The target is a HicB family protein from Natrialbaceae.

Target sequence: MPSDADSDADADADTHTERELTVDLSAYDELRDETVSLRVNENGLYIADHEESGVSSQGQSEEIAIENLQEAVSTYRDGQSDDTGDDWL

Starting minibinder: SKREIIKYIIILKRTIKILEKKGKYKIAKLLKIMLKSFEENPESILDVLEETKNSKMVKIFRYAYKKLQ

Backbone model:
């Protein structure tokens, strides 16, 4: 076996693999020109993070994860009321 | 485990209903997006909750889980 396989066996610090985006973010108003990272966990689930808002979404494919992220960021920004940690329950 | 996953889905659905009854439709919509993803891939729920524990949606859900369990 070539020695290159041994270096690929080293684990990253996290439990997921960062992936290059293939979806065109310019079609997504909340995500274009902003920082989006994509990763895939051990079960093959795509996780997309939007750094500027701190919102994350997931999907069975990159496209689904990005579509869910766009909807979540849009919803979050459409009224940033702080309901977290209140007696709303 | 499957029982733990089922409990998370049940509590998430309850949380969404309570938020809608209280008129918190934006937060409820955020949790509905997460619920859709969980139902499509239930075996990843525990990993997602840990791997995205700092996200705003997961923080909201964990607060609700604590209050409703």
């Amino acid at each position: 076996m070539p020695s290159d396989a041994d270096s690929d066996a080293d684990a990253d610090a996290d439990t997921h693999t960062e992936r290059e985006l293939t979806v065109d973010l310019s079609a997504y108003d909340e995500l274009r020109d902003e920082t989006v990272s994509l990763r895939v966990n051990e079960n093959g689930l795509y996780i997309a993070d939007h750094e500027e808002s701190g919102v994350s979404s997931q999907g069975q494919s990159e496209e689904i994860a990005i579509e869910n992220l766009q909807e979540a960021v849009s919803t979050y920004r459409d009224g940033q009321s702080d309901d977290t940690g209140d007696d709303w329950l | 485990s499957k029982r733990e996953i089922i409990k998370y889905i049940i509590i998430l659905k309850r949380t969404i209903k309570i938020l809608e009854k209280k008129g918190k439709y934006k937060i409820a919509k955020l949790l509905k997006i997460m619920l859709k993803s969980f139902e499509e891939n239930p075996e990843s729920i525990l990993d997602v909750l840990e791997e995205t524990k700092n996200s705003k949606m997961v923080k909201i859900f964990r607060y609700a889980y604590k209050k409703l369990q």

Every structure and outcome described here is a computed prediction, and none has been measured in a laboratory.

We begin with Lys22Glu, in the binder's first helix. Lys22 rests against target Trp88 and hydrogen bonds to its backbone. Binding is predicted to be enhanced by the change, and this mutant becomes the baseline, the best design so far, on which the next is built. Glu22 only grazes Trp88, while binder Lys24 and Ile27 now meet it. The gain may come from this rearrangement, though the contacts do not settle it.

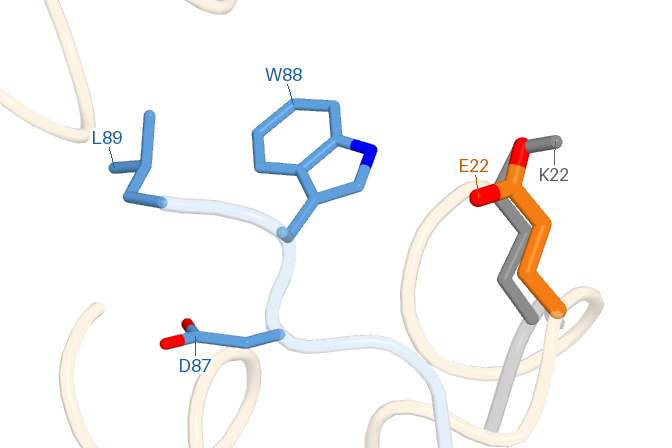
Lys22Glu beside target Asp87, Trp88 and Leu89, with the old side chain gray, the new one orange and the target's residues blue. The close-ups each come from a single predicted structure, whose polar contacts are dashed; the discussion ignores those that don't recur across predictions.

Next is Lys26Met + Leu30Val, in the second helix. Lys26 lies against target Asp78, Gly79 and Asp82, and Leu30 against target Ala72, Thr75 and Tyr76. When these changes are applied, contact with the target should weaken sharply, so the baseline stands. No reliable binding arrangement emerges. Valine is shorter than leucine and less suited to a helix, and methionine gives up a charge beside two aspartates, so either could be responsible.

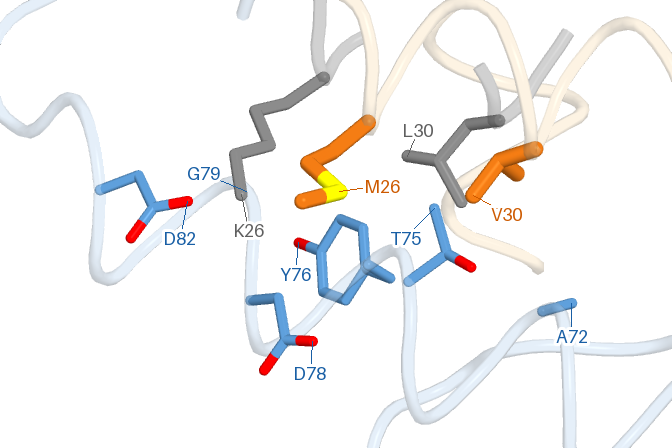
Lys26Met + Leu30Val with target Ala72, Thr75, Tyr76, Asp78, Gly79 and Asp82.

In Lys36Arg + Asn41Met, the second-helix lysine hardly reaches target Asn68, while the loop asparagine touches target Leu45 and hydrogen bonds to target Gln60. The mutant shows better predicted binding, and both changes are kept. Arg36 hydrogen bonds to Asn68 and forms a salt bridge with target Glu71, as its long, forked side chain allows. Met41 loses the hydrogen bond but keeps both neighbors, offering Leu45 a nonpolar partner. Either change may contribute.

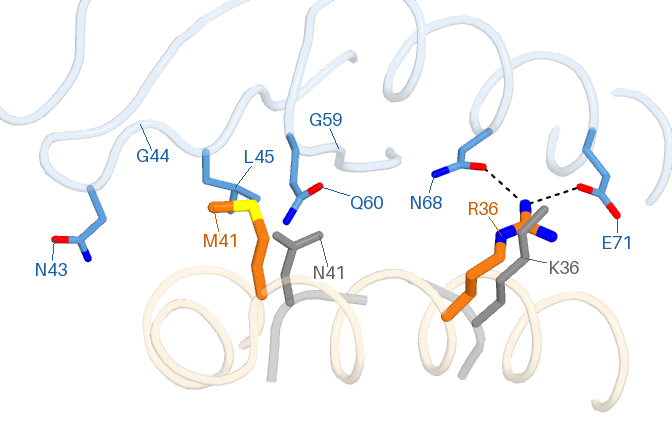
Lys36Arg + Asn41Met with target Leu45, Gln60, Asn68 and Glu71.

Consider Met34Ala + Lys56His + Ile60Met. Met34, in the second helix, just brushes target Gln58. In the fourth helix, Lys56 pairs with target Asp86, and Ile60 sits against target Gly85, Trp88 and Leu89. With these changes, modelled binding gets much worse, and none is kept. His56 meets target Tyr76 and Trp88 but loses the salt bridge, Met60 finds no stable partner, and Ala34 still only brushes Gln58. A looser hold on the target's tail is a plausible cause.

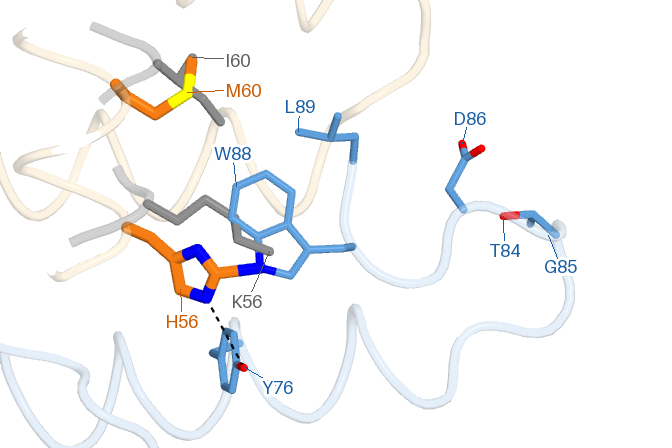
Lys56His + Ile60Met with target Tyr76, Gly85, Asp86, Trp88 and Leu89.

Tyr63Arg + Ala64Gly alters two fourth-helix residues that both lean on target Trp88. Predicted binding is enhanced, and the pair joins the baseline. Arg63 stays against Trp88 and adds a hydrogen bond to the backbone of target Asp87. Gly64 nearly loses contact, while binder Lys24 and Ile27 gain it. Arginine may suit this acidic tail, or the missing methyl group may let the tryptophan settle differently.

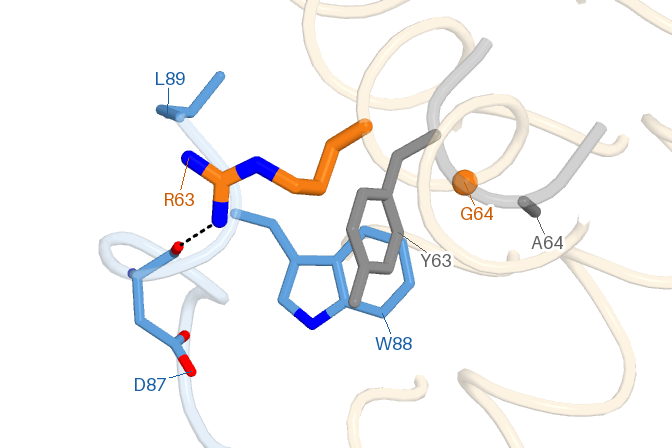
Tyr63Arg + Ala64Gly with target Asp87, Trp88 and Leu89.

Now take Lys26Ala + Met41Asn + Arg63Lys. Lys26 lies along target Thr75, Tyr76 and Asp78, bonding to the backbone of the latter two. Met41 touches target Leu45 and Gln60, and Arg63 holds target Asp87 and Trp88. The expected contact weakens greatly, and the baseline is retained. Ala26 and Lys63 scarcely reach the target, and binder Asn41 regains its bond to Gln60 but leaves Leu45. The cost is probably shared among the three sites.

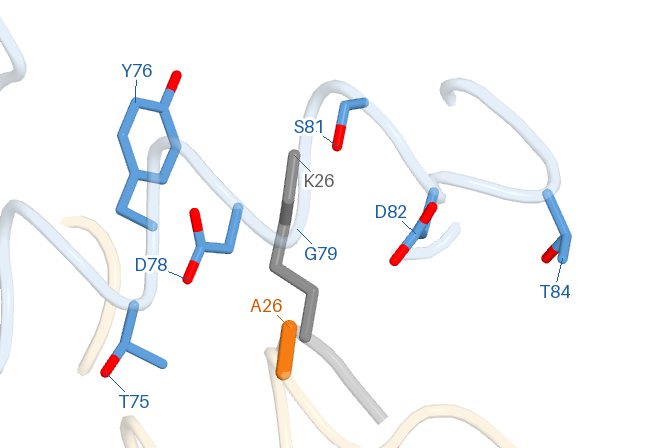
Lys26Ala with target Thr75, Tyr76, Asp78 and Gly79.

Glu22Val + Lys24Arg concerns the end of the first helix and the following loop. Glu22 hydrogen bonds to target Trp88, and Lys24 touches that residue while pairing with target Asp87. This mutant shows far poorer computed binding and is dropped. Arg24 forms salt bridges with target Asp83 and Asp87, but Val22 has no lasting contact, and binder Ile27 loses Trp88. Extra charge pairs apparently cannot make up for a less enclosed tryptophan.

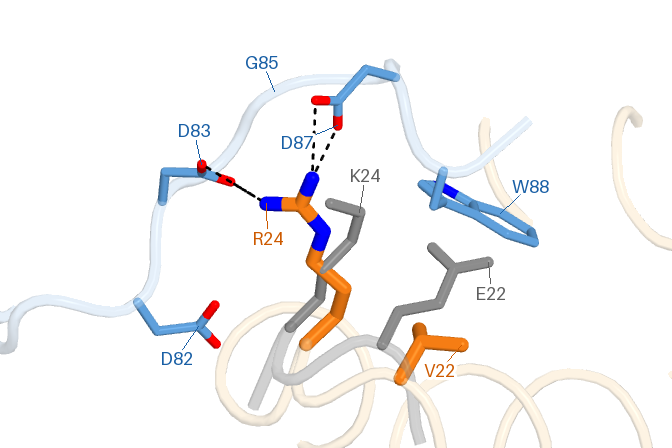
Glu22Val + Lys24Arg with target Asp83, Asp87 and Trp88.

In Lys29Arg + Val48Ala, the second-helix lysine rests on target Thr75 and the third-helix valine on target Gln58. Predicted binding gets worse, so neither change is kept. Both new residues retain the same partners, while binder Lys56 loses target Gly54 and Tyr76. Alanine may fill its space less well than valine, but the local contacts give no clear explanation.

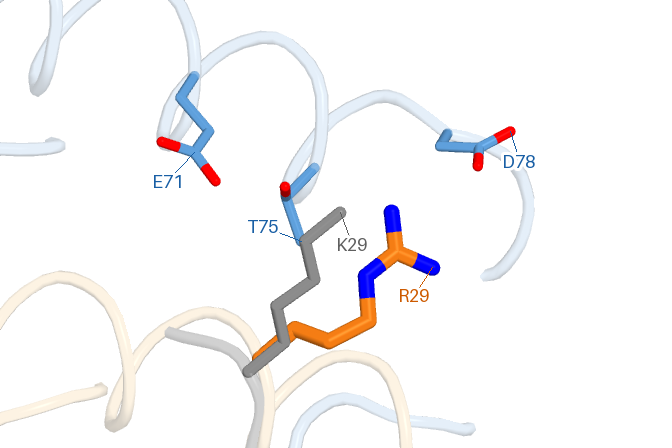
Lys29Arg with target Glu71, Thr75 and Asp78.

Here we examine Glu40Gln, at the end of the second helix, where the glutamate has no consistent target partner. Binding is predicted to be diminished, and the baseline stays. Gln40 only skims target Gln60, and binder Ile27 trades target Trp88 for Thr84. The contacts at position 40 do not explain the loss. Removing a negative charge is evidently no guarantee of progress, even against an acidic target.

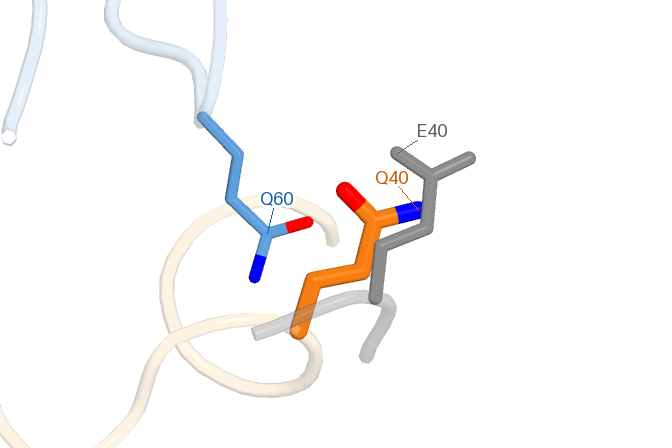
Glu40Gln with target Gln60.

Next comes Lys24Arg + Lys26Pro. Lys24 engages target Asp87 and Trp88, and Lys26 runs along target Thr75, Tyr76 and Asp78. Once these changes are made, contact should weaken, and the mutant is set aside. Arg24 makes only glancing contacts with the tail, and Pro26 touches just target Gly79. Proline cannot supply the lysine's hydrogen bonds, which may matter, although arginine at 24 has now appeared in two unfavorable mutants.

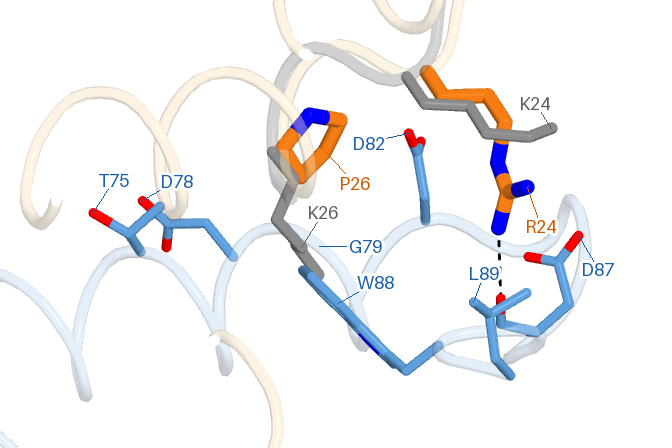
Lys24Arg + Lys26Pro with target Thr75, Asp78, Gly79, Asp87 and Trp88.

Glu22Arg + Ile27Lys + Lys56Pro spans three helices. Glu22 bonds to target Trp88, and Ile27 touches target Gly85 and Trp88. Lys56 bonds to the backbone of target Ser53 and Gly54 and touches target Tyr76 and Leu89. The mutant shows better predicted binding and becomes the baseline. Arg22 and Lys27 make only faint contacts, but Pro56 nestles against target Val55 and Tyr76, and binder Ser55 gains a hydrogen bond to the backbone of target Ser56. Proline fits well at the start of a helix and may steady this junction, though its effect is not isolated.

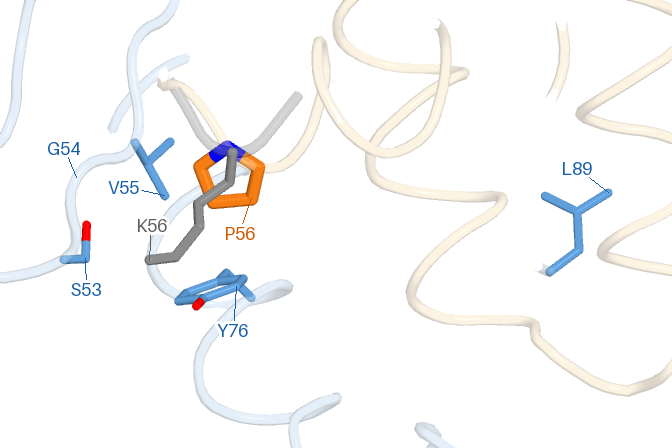
Lys56Pro with target Ser53, Gly54, Val55 and Tyr76.

Lys26Gln replaces a lysine that now lies against target Thr75, Asp78 and Gly79. Modelled binding stays about where it was, and the lysine is retained. Gln26 still reaches Asp78 and Gly79. This single change suggests that a long polar side chain is enough here, with no strict need for positive charge.

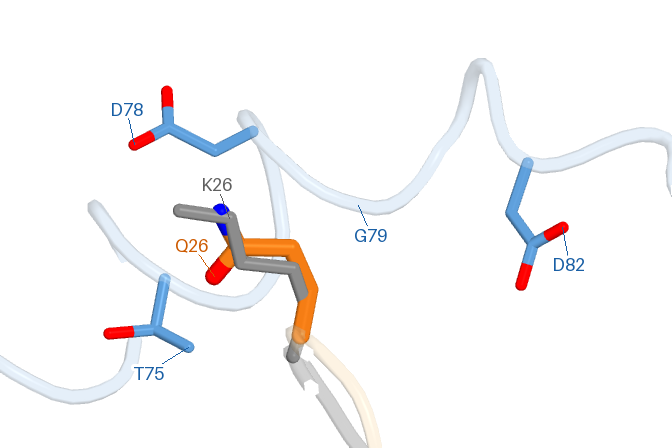
Lys26Gln with target Thr75, Asp78 and Gly79.

We turn to Leu19Phe + Ser37His + Pro56Phe. Leu19, in the first helix, touches target Leu89. Ser37, in the second, hydrogen bonds to target Gln58, and Pro56 sits on target Val55 and Tyr76. Expected binding is diminished, and the baseline holds. Phe19 adds target Trp88, but His37 leaves Gln58 for target Asn68. Phe56 keeps Tyr76 and bonds to target Gly54 through its backbone, yet loses Val55. Rings may be too bulky at 37 or 56.

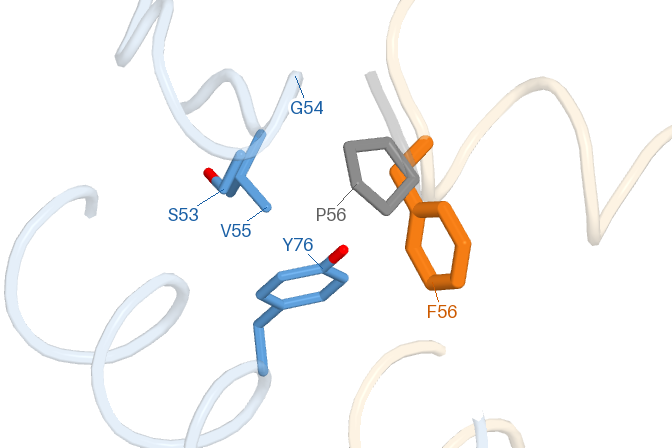
Pro56Phe with target Gly54, Val55 and Tyr76.

In Thr15Met + Asp47Gln + Pro56His, the first-helix threonine touches target Leu89, the third-helix aspartate bonds to target Asn41 and Asn43 near the like-charged Glu42, and the proline meets target Val55 and Tyr76. Contact is predicted to weaken, so the changes are discarded. Met15 keeps Leu89, Gln47 bonds to target Asn41 and Glu42, and His56 bonds to target Ser53, Gly54 and Tyr76. However, binder Ser55 loses its bond to target Ser56. The junction may depend more on shape than on added hydrogen bonds.

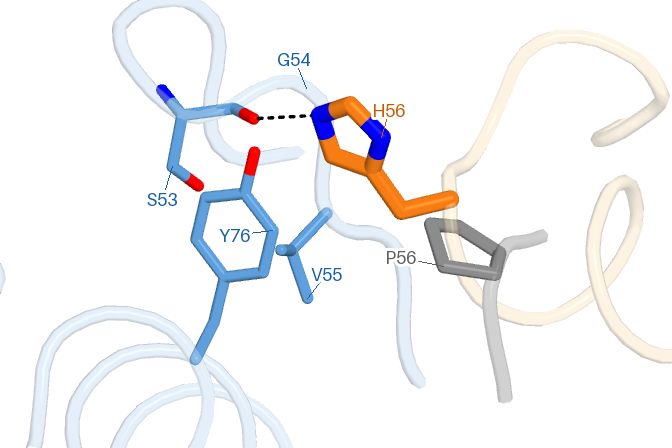
Pro56His with target Ser53, Gly54, Val55 and Tyr76.

Ile33Thr + Arg36Tyr changes the face of the second helix. Ile33 covers target Asn68, Glu71 and Ala72, while Arg36 bonds to the first two. This mutant shows much poorer predicted binding and is not carried forward. Thr33 reaches only Asn68, and Tyr36 has no settled partner. Losing both a nonpolar patch and a salt bridge probably loosens the pairing with the target's helix.

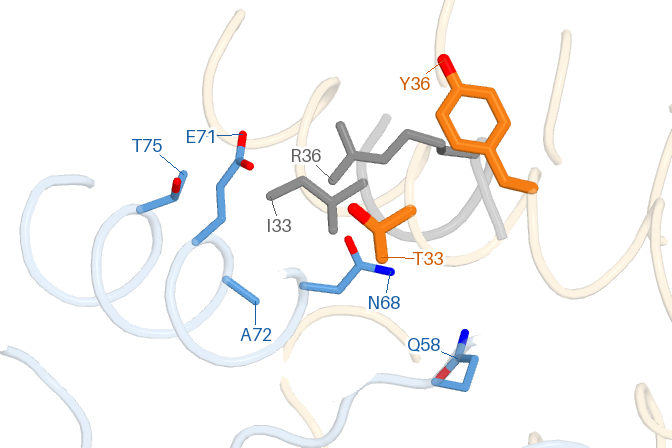
Ile33Thr + Arg36Tyr with target Asn68, Glu71 and Ala72.

Consider Phe38Tyr + Glu51Thr. Phe38, in the second helix, has only marginal contact with target Gln58. Glu51, in the third, bonds to target His16, touches target Ile47, and bonds through its backbone to target Arg39. Computed binding gets far worse, and the baseline remains. The mutant has no dependable placement on the target. Threonine may be too short to replace glutamate, or the added hydroxyl at 38 may disturb the binder's own packing.

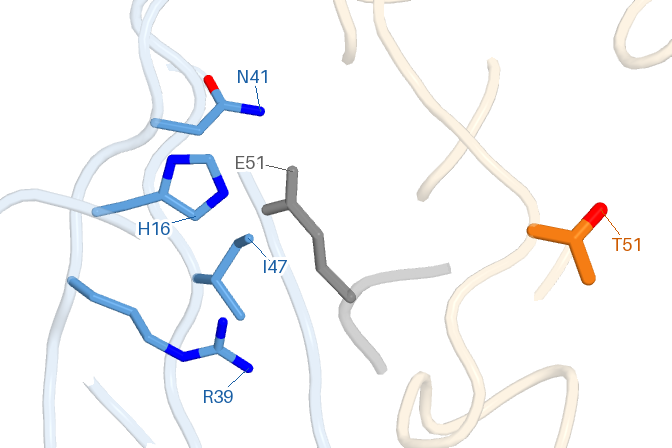
Glu51Thr laid onto the earlier design's pose, with target His16, Arg39, Asn41 and Ile47.

Here the change is Lys29Gln, at a lysine lying against target Glu71 and Thr75. Predicted binding is essentially unaffected, and the lysine stays. Gln29 leaves Glu71 but keeps Thr75 and hydrogen bonds to it. The exchange appears roughly even, suggesting that charge is dispensable here too.

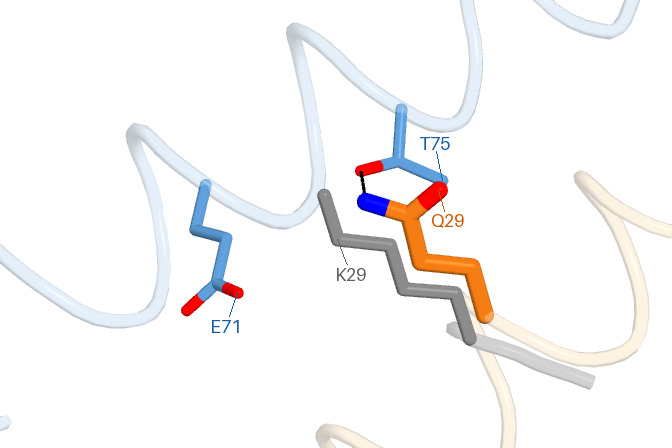
Lys29Gln with target Glu71 and Thr75.

In Leu30Arg + Phe38Leu + Met57Leu, Leu30 fits against target Ala72, Thr75 and Tyr76, Phe38 grazes target Gln58, and Met57, in the fourth helix, touches Ala72. With these applied, contact should weaken severely, and all three are rejected. No trustworthy complex is predicted. Forcing a charge into the largely nonpolar site at 30 is a likely cause, although both mutants altering Phe38 have also lost their placement.

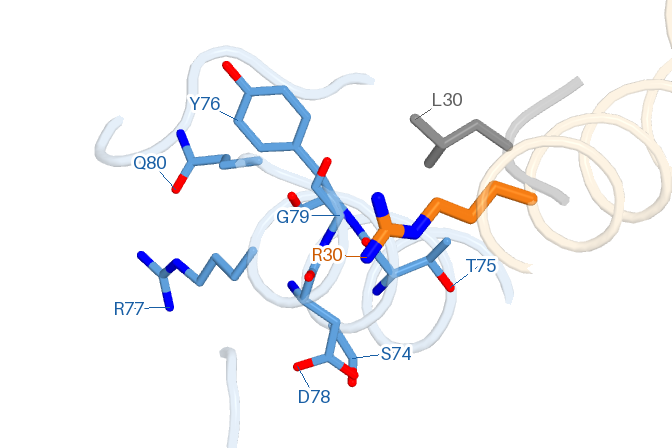
Leu30Arg laid onto the earlier design's pose, with target Thr75, Tyr76 and their neighbors.

Now take Thr15Ile + Lys24Gln + Ser37Thr. Thr15 touches target Leu89, Lys24 has only fleeting contacts with the target's tail, and Ser37 bonds to target Gln58. The mutant shows better predicted binding, and all three changes are kept. Ile15 meets target Trp88, as do binder Ile18, Leu19 and Arg22. Gln24 lies against target Asp87 and bonds to the backbone of Trp88 and Leu89, while Thr37 bonds to the backbone of Gln58. A more snugly held tail probably helps, but the credit cannot be divided.

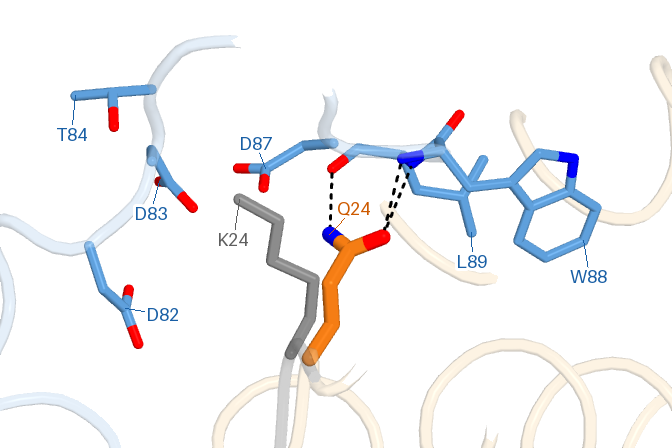
Lys24Gln with target Asp87, Trp88 and Leu89.

That mutant is the best design overall, with a confidently modelled interface and predicted binding far better than at the start.

Final sequence: SKREIIKYIIILKRIIKILEKRGQYKKAKLLKIMLRTFEEMPESILDVLEETKNSPMVKIFRRGYKKLQ

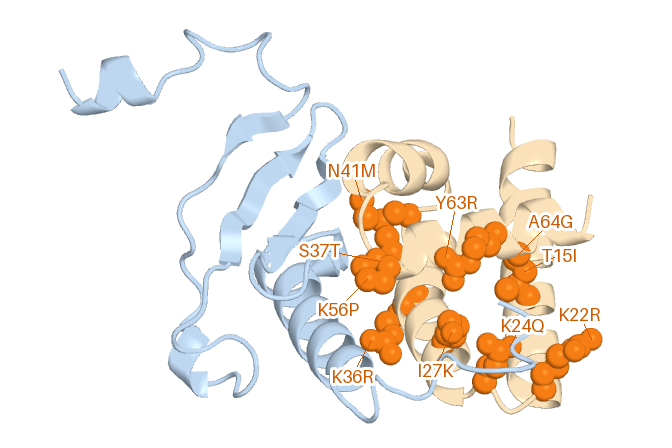
The whole final complex, with the target pale blue, the binder pale orange and the side chains that differ from the start as orange spheres.

The predictions favor a binder that holds three regions, though most changes came in groups and single preferences remain inferences. Along the target's helix from Asn68 to Tyr76, they favor nonpolar Leu30 and Ile33, with Arg36 reaching Asn68 and Glu71. Binder positions 26 and 29 accept either lysine or glutamine.

On the target's strands and adjoining loops, they favor a compact Pro56 against Val55 and Tyr76, small hydroxyl-bearing side chains at binder 37 and 55, nonpolar Met41 and Val48 beside Leu45, and hydrogen bonding from binder Asp47 and Glu51. At the tail, they favor surrounding target Trp88 and Leu89 with nonpolar side chains at binder 15, 18 and 19, while Gln24 bonds to the backbone.

The predictions argue against shrinking or charging Leu30, making Ile33 polar, shortening residue 26 or 51, placing aromatic rings at 36, 37 or 56, using arginine at 24, and replacing Glu40 with glutamine. Phe38 is best left alone despite its slight contact. Acidic as this target is, a close fit seems to count for more than added positive charge.